# What makes a nanobody fit a VOC domain-containing protein?

The target is a VOC domain-containing protein; the sequence may be one domain of it: MQPHFTGTSLITDDVPALAAFYAAVLDADVEGGAPFARVLIPGAVLSFDSTQGMESMVPGAMAGAAGGGFTLEFQVTDVDARHERLLAQGIEILKPPTTQPWGRRSVWLRDPDGNIINLYQEA

The starting binder is a nanobody (VHH), numbered sequentially along its chain: QVQLQESGGGSVQAGGSLRLSCVASGSFSAFLRMDWYRQAPGKQRELVAGITHRGRTKYGDFVKGRFTISRDNAKNTVYLQMDSLKPEDTAVYYCAARELLSRYDTETYWGHGTQVTVSS

A model of the two together, with the target as the first chain:
């Protein structure tokens, strides 16, 4: 059986705050709170676990962990409308909506923990 | 731990209306999901309506537009407006709240239930 990519969990010191950020950015439902929460969107699971929860599950896992080195990518229907909402919410934009030569339009931002997010639409 | 307190049950004639309330208190998650279930004698407990923290709703098929769930997050209260009641709606109605304790552990907390009786 081939593996299935089922999702990712962001490890954070403030689960409610990070989960609320993604609920607002994605205009999606969220469930849970400290110590664990998840965003209710189709496809793979996006969840949020506390640093303590991670250490309880796998002692020592956070030792030597480095931040960053990945992007989180979400397809949306209207990047420009999404950008307007992000600005209204006071969210800092890393790169404003820009269309690539092959037609993909992206807006780039950081979450409160510094993770890189790409919201994009296809042509 | 979350505690759930239902109110608003009672007896009503067919075609009548009732409004149930459920207040959440104690210690609970920031984005608590709250639902209404019901259980008639000899039957399994079944979902009546559910509502997410952001207000997205779903209903059991038997509801067919007769019931409306809503919530007031400022009061930690969920309501079930029940209209056009039928004798088959007679059941104990339970408020439920779902807590995510960890990545692999969830727990459902139940109120004591409130009786709804619909006479023909």
């Amino acid at each position: 059986m081939q593996p299935h990519f089922t999702g990712t969990s962001l490890i954070t010191d403030d689960v409610p705050a990070l989960a609320a950020f993604y609920a607002a950015v994605l205009d999606a439902d969220v469930e849970g709170g400290a110590p664990f929460a998840r965003v209710l969107i189709p496809g793979a699971v996006l969840s949020f676990d506390s640093t303590q929860g991670m250490e309880s599950m796998v002692p020592g896992a956070m030792a030597g962990a480095a931040g960053g080195g990945f992007t989180l990518e979400f397809q949306v229907t209207d990047v420009d409308a999404r950008h307007e909402r992000l600005l209204a919410q006071g969210i800092e934009i890393l790169k404003p909506p820009t269309t690539q030569p092959w037609g993909r339009r992206s807006v780039w931002l950081r979450d409160p923990d510094g993770n890189i997010i790409n919201l994009y639409q296809e042509a | 731990q979350v505690q759930l307190q239902e109110s608003g049950g009672g007896s009503v004639q067919a075609g009548g209306s009732l409004r149930l309330s459920c207040v959440a208190s104690g210690s609970f998650s920031a984005f608590l999901r709250m639902d209404w279930y019901r259980q008639a004698p000899g039957k399994q407990r079944e979902l009546v309506a559910g509502i997410t923290h952001r207000g997205r709703t779903k209903y059991g098929d038997f509801v067919k537009g007769r019931f409306t769930i809503s919530r007031d997050n400022a009061k930690n209260t969920v309501y079930l407006q029940m209209d056009s009641l039928k004798p088959e709606d007679t059941a104990v109605y339970y408020c439920a709240a779902r807590e995510l304790l960890s990545r692999y552990d969830t727990e459902t907390y139940w109120g004591h239930g409130t009786q709804v009786t619909v006479s023909s």

Nothing here was measured in a binding experiment: the structures and the effects of the changes are all computed by a structure prediction model.

## Trial 1: R103N

The first change, R103N, sits in CDR3 and swaps a long, positively charged arginine for a shorter, neutral asparagine. Can the binder do without the charge?

Result: R103N is predicted to weaken binding by a large margin, so the starting design remains the working design.

In the working design, the binder's R103 forms a salt bridge with the target's D49 and packs against F36. The model finds no reliable placement for N103. A likely reason is charge: asparagine cannot form a salt bridge with D49.

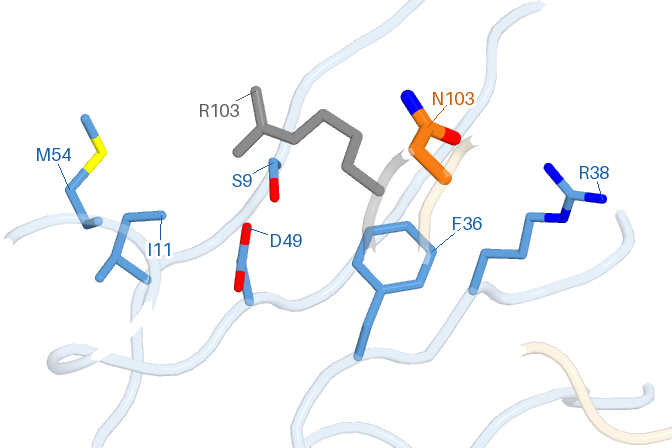
Close-up of R103N, with the old side chain in gray, the new one in orange and target residues, including F36 and D49, in blue. Each close-up shows one of several predicted models, with close polar atoms joined by dashes; the description keeps to bonds found in a majority of the models.

## Trial 2: L101M

L101M, also in CDR3, replaces one hydrophobic side chain with another that is more flexible. Does such a mild swap matter?

Result: Predicted affinity is lower, and the working design stays as it is.

L101 makes only marginal contact with the target's P35, and M101 has no confidently predicted position. Because the original contact is so slight, the contacts do not really explain the loss.

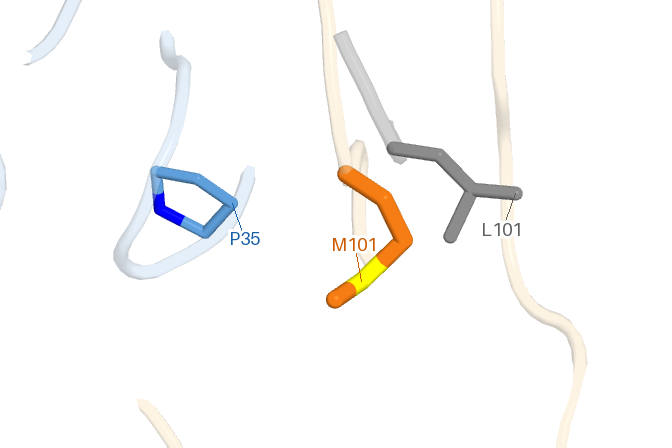
Close-up of L101M beside the target's P35.

## Trial 3: R33K

In CDR1, R33K exchanges one positively charged side chain for another. Is lysine as good as arginine here?

Result: The change is computed to be favorable, and R33K is carried forward into the working design.

Both R33 and K33 lie at the edge of contact with the target's E31. Either one puts a positive charge near an acidic residue, so the character of the spot is preserved. Elsewhere, the binder's R54 now packs against V30. These differences are small, and they leave lysine's advantage largely unexplained.

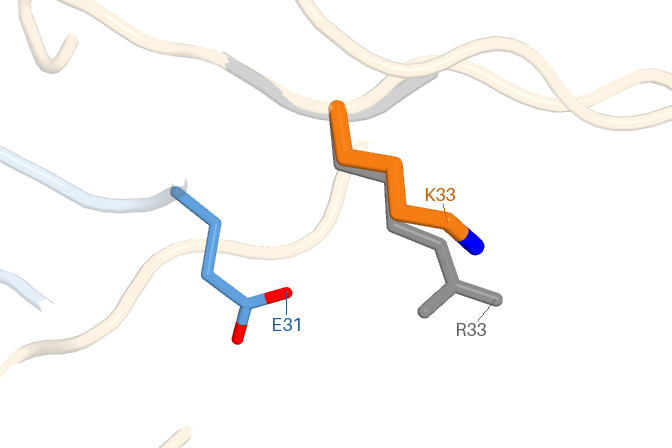
Close-up of R33K near the target's E31.

## Trial 4: S29Q

S29Q puts a longer polar side chain in CDR1 in place of a small one. Does the extra reach help?

Result: S29Q is expected to hurt binding, and serine stays in the working design.

The side chain of S29 hydrogen-bonds to the backbone of the target's G32 and packs against that glycine. Q29 holds no steady contact with the target. Its neighbor F31 also loses its backbone hydrogen bond with G32 and its packing on E31, while R54 and E99 pick up some new packing. One plausible reading is that glutamine is too large for a spot that suits a small polar residue.

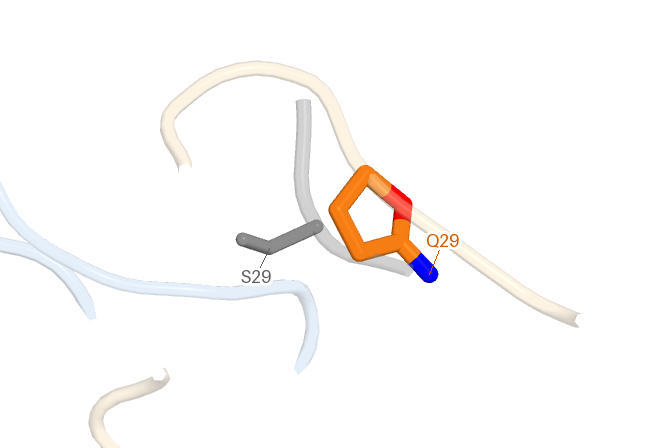
Close-up of S29Q, with the old binder laid onto the new pose and no target residue close enough to be drawn.

## Trial 5: T52Y

T52Y brings a large aromatic side chain into CDR2, where a small threonine sits. Is there a use for a ring here?

Result: The predicted effect is strongly positive, and T52Y joins R33K in the working design.

T52 hydrogen-bonds to the target's D29 and packs against it. Y52 gives up that hydrogen bond but packs across D29, E31 and L40. Nearby, the backbones of H53 and R54 now hydrogen-bond to D29, and H53 packs on V30, although S29 loses its hydrogen bond to G32. The gain probably reflects the broader surface of the aromatic side chain.

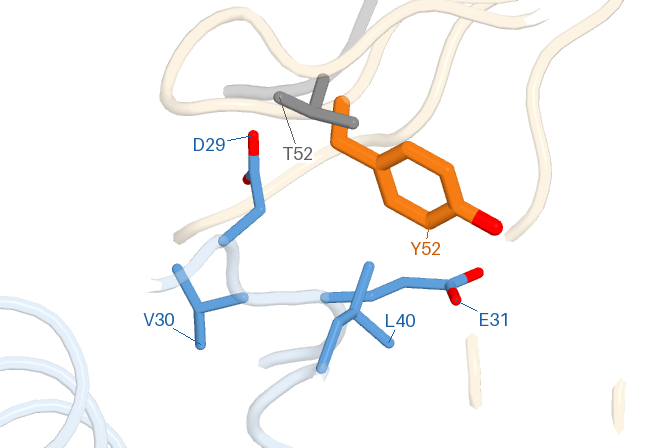
Close-up of T52Y, with the target's D29, V30, E31 and L40.

## Trial 6: Y52N

Y52N returns the same CDR2 position to a small polar side chain, this time asparagine. Can a polar contact stand in for the ring?

Result: Predicted affinity is much lower, so Y52 remains in the working design.

N52 hydrogen-bonds to the target's D29, much as T52 did, but the packing on E31 and L40 disappears. In CDR1, the backbone hydrogen bonds that A30 and F31 make with G32 are lost too. Set beside T52Y, this suggests that one hydrogen bond to D29 is worth less than tyrosine's wide contact.

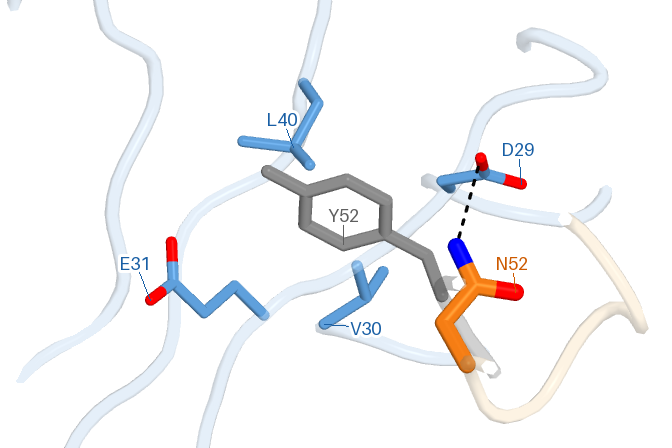
Close-up of Y52N, with the target's D29, V30, E31 and L40.

## Trial 7: L101R

L101R places a long, positively charged side chain at a CDR3 position already visited with methionine. Would a charge do better there?

Result: L101R is computed to be highly unfavorable, and the working design keeps its leucine.

R101, like L101, only grazes the target's P35. Proline offers no charge to pair with, which may be part of the problem. In CDR2, R56 gains a salt bridge with D29, but Y52 loses its packing on E31, and H53 loses both its backbone hydrogen bond to D29 and its packing on V30.

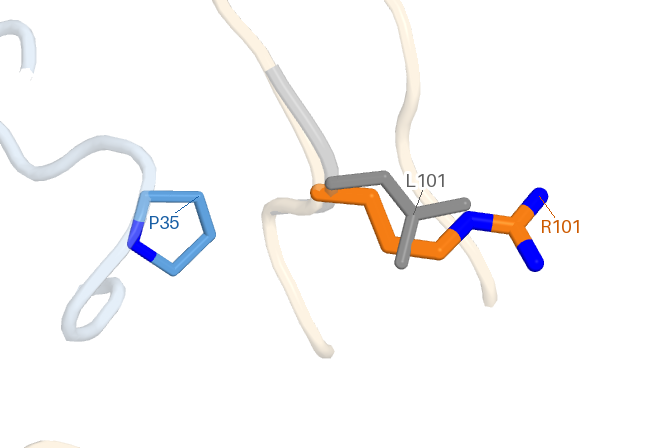
Close-up of L101R beside the target's P35.

## Trial 8: F31V

F31V trims a large aromatic side chain in CDR1 to a small aliphatic one. Is being hydrophobic enough?

Result: Binding is predicted to weaken greatly, and F31 stays.

F31 packs against the target's P16, A20, V30, E31 and G32, and its backbone shares a hydrogen bond with G32. V31 keeps only the packing on P16 and V30. Contacts from K33 and Y52 to E31 also drop away. Size is the likely issue: valine is nonpolar but too small to cover the same surface.

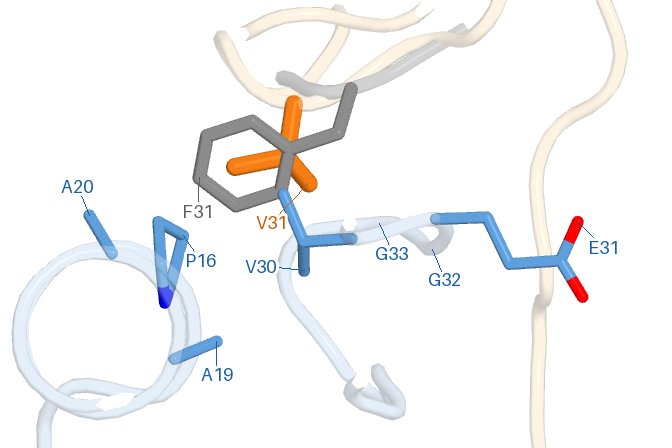
Close-up of F31V, with target residues including P16, A20, V30, E31 and G32.

## Trial 9: R54Y

R54Y trades a charged arginine in CDR2 for an aromatic tyrosine. Does a second ring in this loop pay off?

Result: The predicted effect is strongly negative, and the working design does not change.

R54 is a busy residue. It forms a salt bridge with the target's D27, its side chain hydrogen-bonds to the backbone of A28, its own backbone hydrogen-bonds to D29, and it packs on A23, D29 and V30. The model cannot place Y54 with confidence. Tyrosine lacks the positive charge that D27 pairs with, which probably accounts for part of the loss.

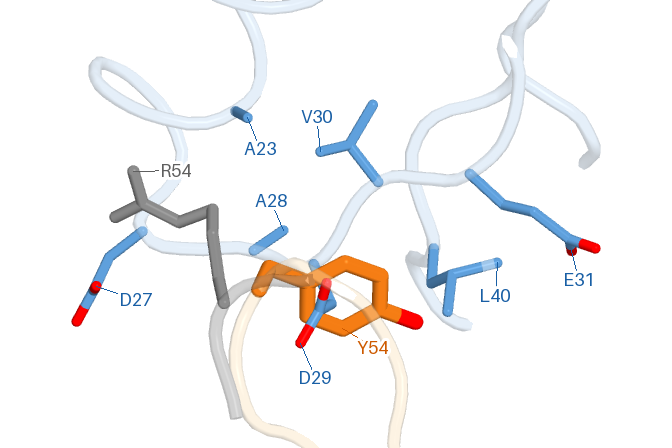
Close-up of R54Y, with the variant laid onto the earlier design's pose and target residues including D27, A28 and D29.

## Trial 10: F31R

F31R puts a long, charged side chain where the CDR1 phenylalanine sits. Can length replace aromatic bulk?

Result: F31R is expected to hurt binding badly, so phenylalanine is retained.

The surroundings of F31 include the nonpolar target residues P16, A20 and V30. E31 is also close, yet R31 gets no confident placement. A charged side chain is probably a poor match for this largely nonpolar patch. Together with F31V, the result points to a need for a side chain that is both large and hydrophobic.

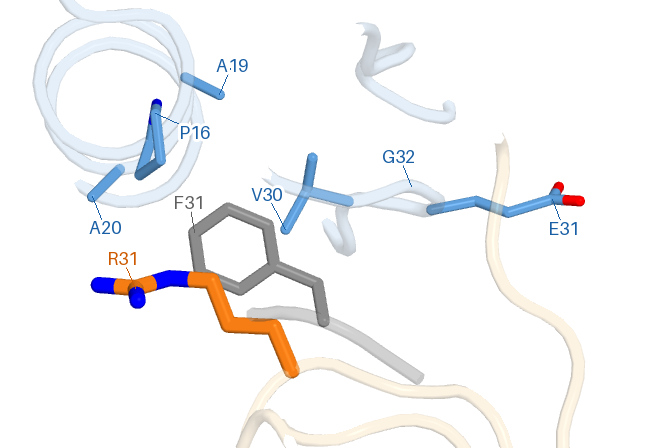
Close-up of F31R, with target residues including P16, A20, V30 and E31.

## Trial 11: A30K

A30K replaces a tiny CDR1 side chain with a long, positively charged one. Is there room for it, and a partner?

Result: Predicted affinity falls, and the working design keeps A30.

The backbone of A30 shares a hydrogen bond with the backbone of the target's G32. With lysine, that bond is gone, leaving only light touches on P16, G32 and G33, and H53 no longer packs on V30. None of the residues K30 touches is acidic, so its charge probably earns little.

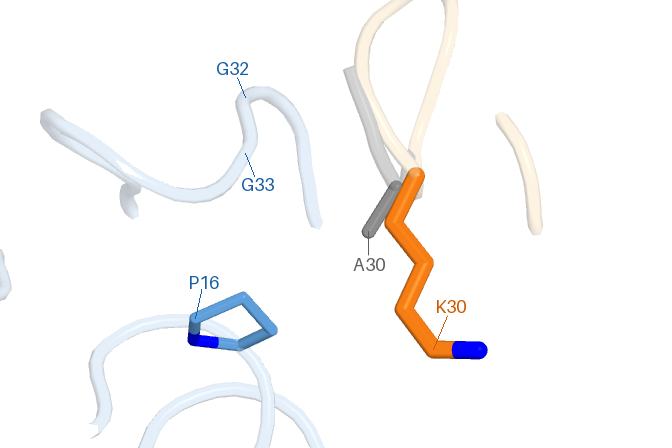
Close-up of A30K, with the target's P16, G32 and G33.

## Trial 12: S102N

S102N swaps one small polar CDR3 side chain for a slightly larger one. Does the position notice?

Result: Predicted binding is essentially unchanged, and the working design keeps S102.

Serine and asparagine both make only a faint contact with the target's F36. Both are polar and fairly small, which fits the lack of any clear difference.

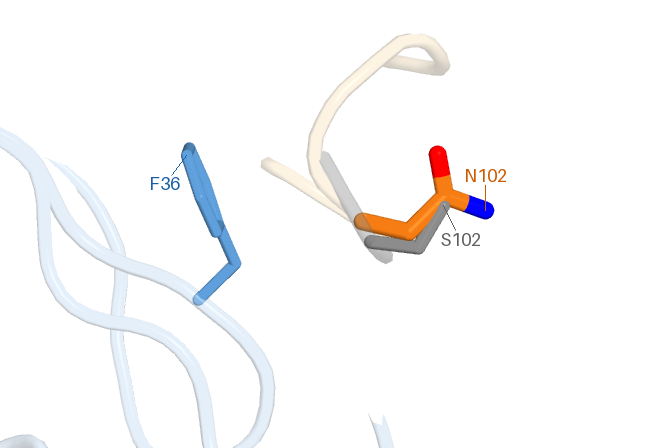
Close-up of S102N near the target's F36.

## Trial 13: R56S

R56S cuts a long, charged CDR2 side chain down to a small polar one. Is the arginine needed?

Result: R56S is predicted to strengthen binding, and it joins R33K and T52Y in the working design.

R56 packs on the target's D29 and L40, and its backbone hydrogen-bonds to D29. S56 keeps the backbone bond and adds one from its side chain to D29, while giving up L40. A compact polar residue may simply suit D29 well at this point. The backbone hydrogen bond between A30 and G32 is lost here too, so that loss need not be decisive.

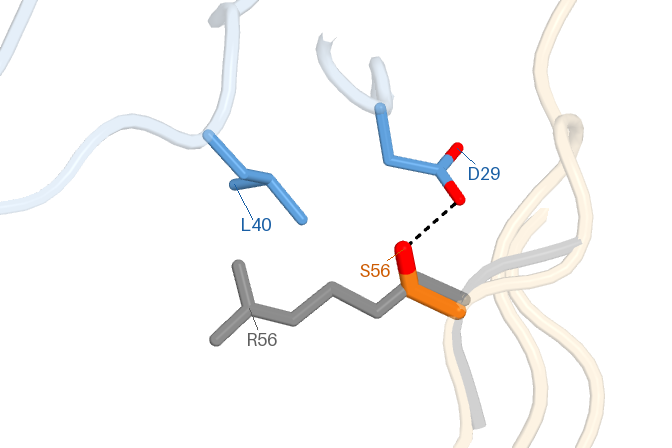
Close-up of R56S, with the target's D29 and L40.

## Trial 14: Y52R

Y52R tests a positive charge at the CDR2 position held by tyrosine. With acidic residues nearby, would arginine serve better?

Result: The change is computed to be very unfavorable, and Y52 stays in the working design.

R52 still packs on the target's D29 and L40, and it gains a salt bridge with E31. F31 even picks up packing on A19 and A37, while K33 loses its contact with E31. On contacts alone this looks reasonable, so they do not explain the size of the drop. The loss of the aromatic ring is one possible factor, in line with the other changes at this position.

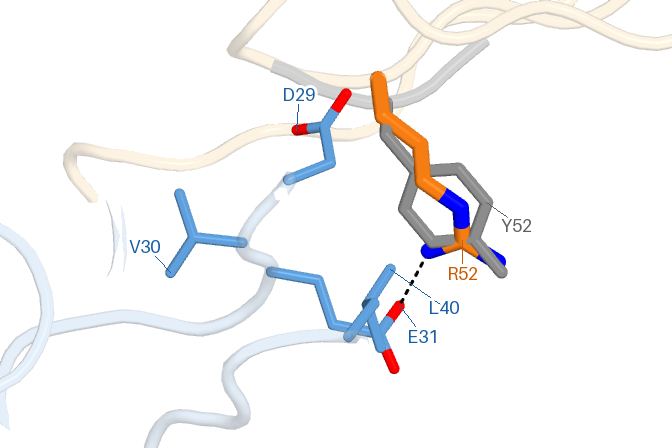
Close-up of Y52R, with the target's D29, V30, E31 and L40.

## Trial 15: S102I

S102I brings a branched, hydrophobic side chain to the CDR3 position where asparagine was tried. Does it accept a nonpolar residue?

Result: Predicted affinity drops sharply, and the working design keeps its serine.

The whole binding pose shifts. I102 lightly touches the target's P16, G33 and A34 instead of F36, and F31 loses its packing on P16 and E31 along with its backbone hydrogen bond to G32. Serine and asparagine are polar and isoleucine is not, which may be why only the last disturbs the fit.

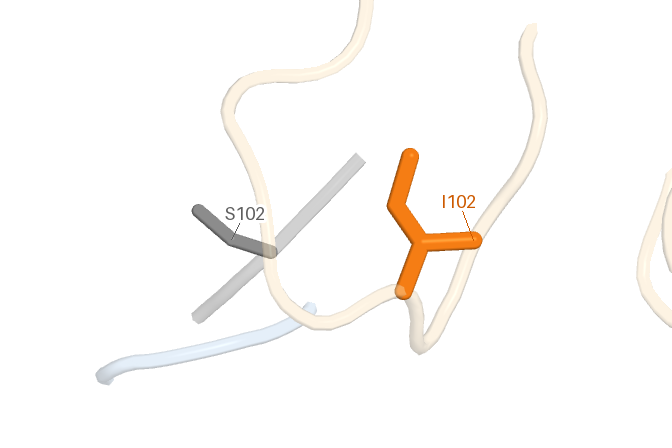
Close-up of S102I, with the old binder laid onto the new pose and no target residue close enough to be drawn.

## The best design

The best design overall carries R33K + T52Y + R56S, and its predicted affinity is much higher than that of the starting nanobody: QVQLQESGGGSVQAGGSLRLSCVASGSFSAFLKMDWYRQAPGKQRELVAGIYHRGSTKYGDFVKGRFTISRDNAKNTVYLQMDSLKPEDTAVYYCAARELLSRYDTETYWGHGTQVTVSS

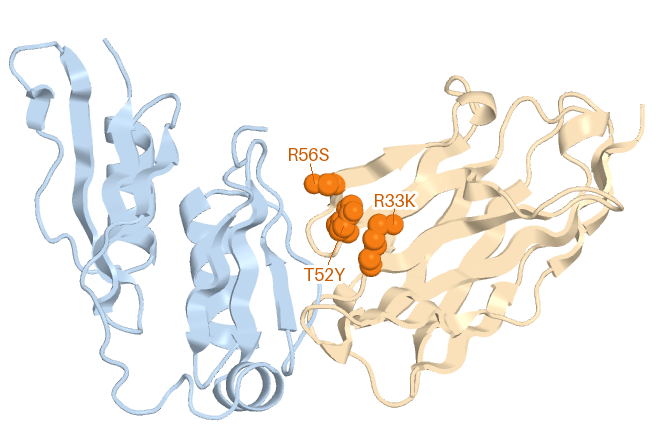
The whole final complex, with the target in pale blue, the binder in pale orange and the side chains that differ from the start as orange spheres.

## What this target wants from a binder

The predictions favor a large aromatic side chain at position 31, where phenylalanine covers the target's P16, A20 and V30. Valine is too small there, and arginine is charged. They also favor tyrosine at 52, spread over D29, E31 and L40; threonine, asparagine and arginine all fare worse, even when they gain a polar or charged contact.

Positive charge pays where it meets an acidic partner: R54 with D27, and R103 with D49. Neither replacement tried at those positions keeps the charge, and both are predicted to cost a lot. Position 33, near E31, favors lysine over arginine, for reasons the contacts leave open. R98 also pairs with E31, but no trial tests it.

Small residues suit several spots. Serine is favored at 29, beside G32, and at 56, beside D29, while alanine is favored over lysine at 30. Position 102 accepts serine or asparagine but not isoleucine. Position 101 prefers leucine to both methionine and arginine, despite its faint contact with P35.

The things to avoid are shrinking or charging the residue at 31, giving up the ring at 52, and removing the charges at 54 and 103. A new salt bridge or hydrogen bond is no guarantee of a better prediction, as Y52R and Y52N both show.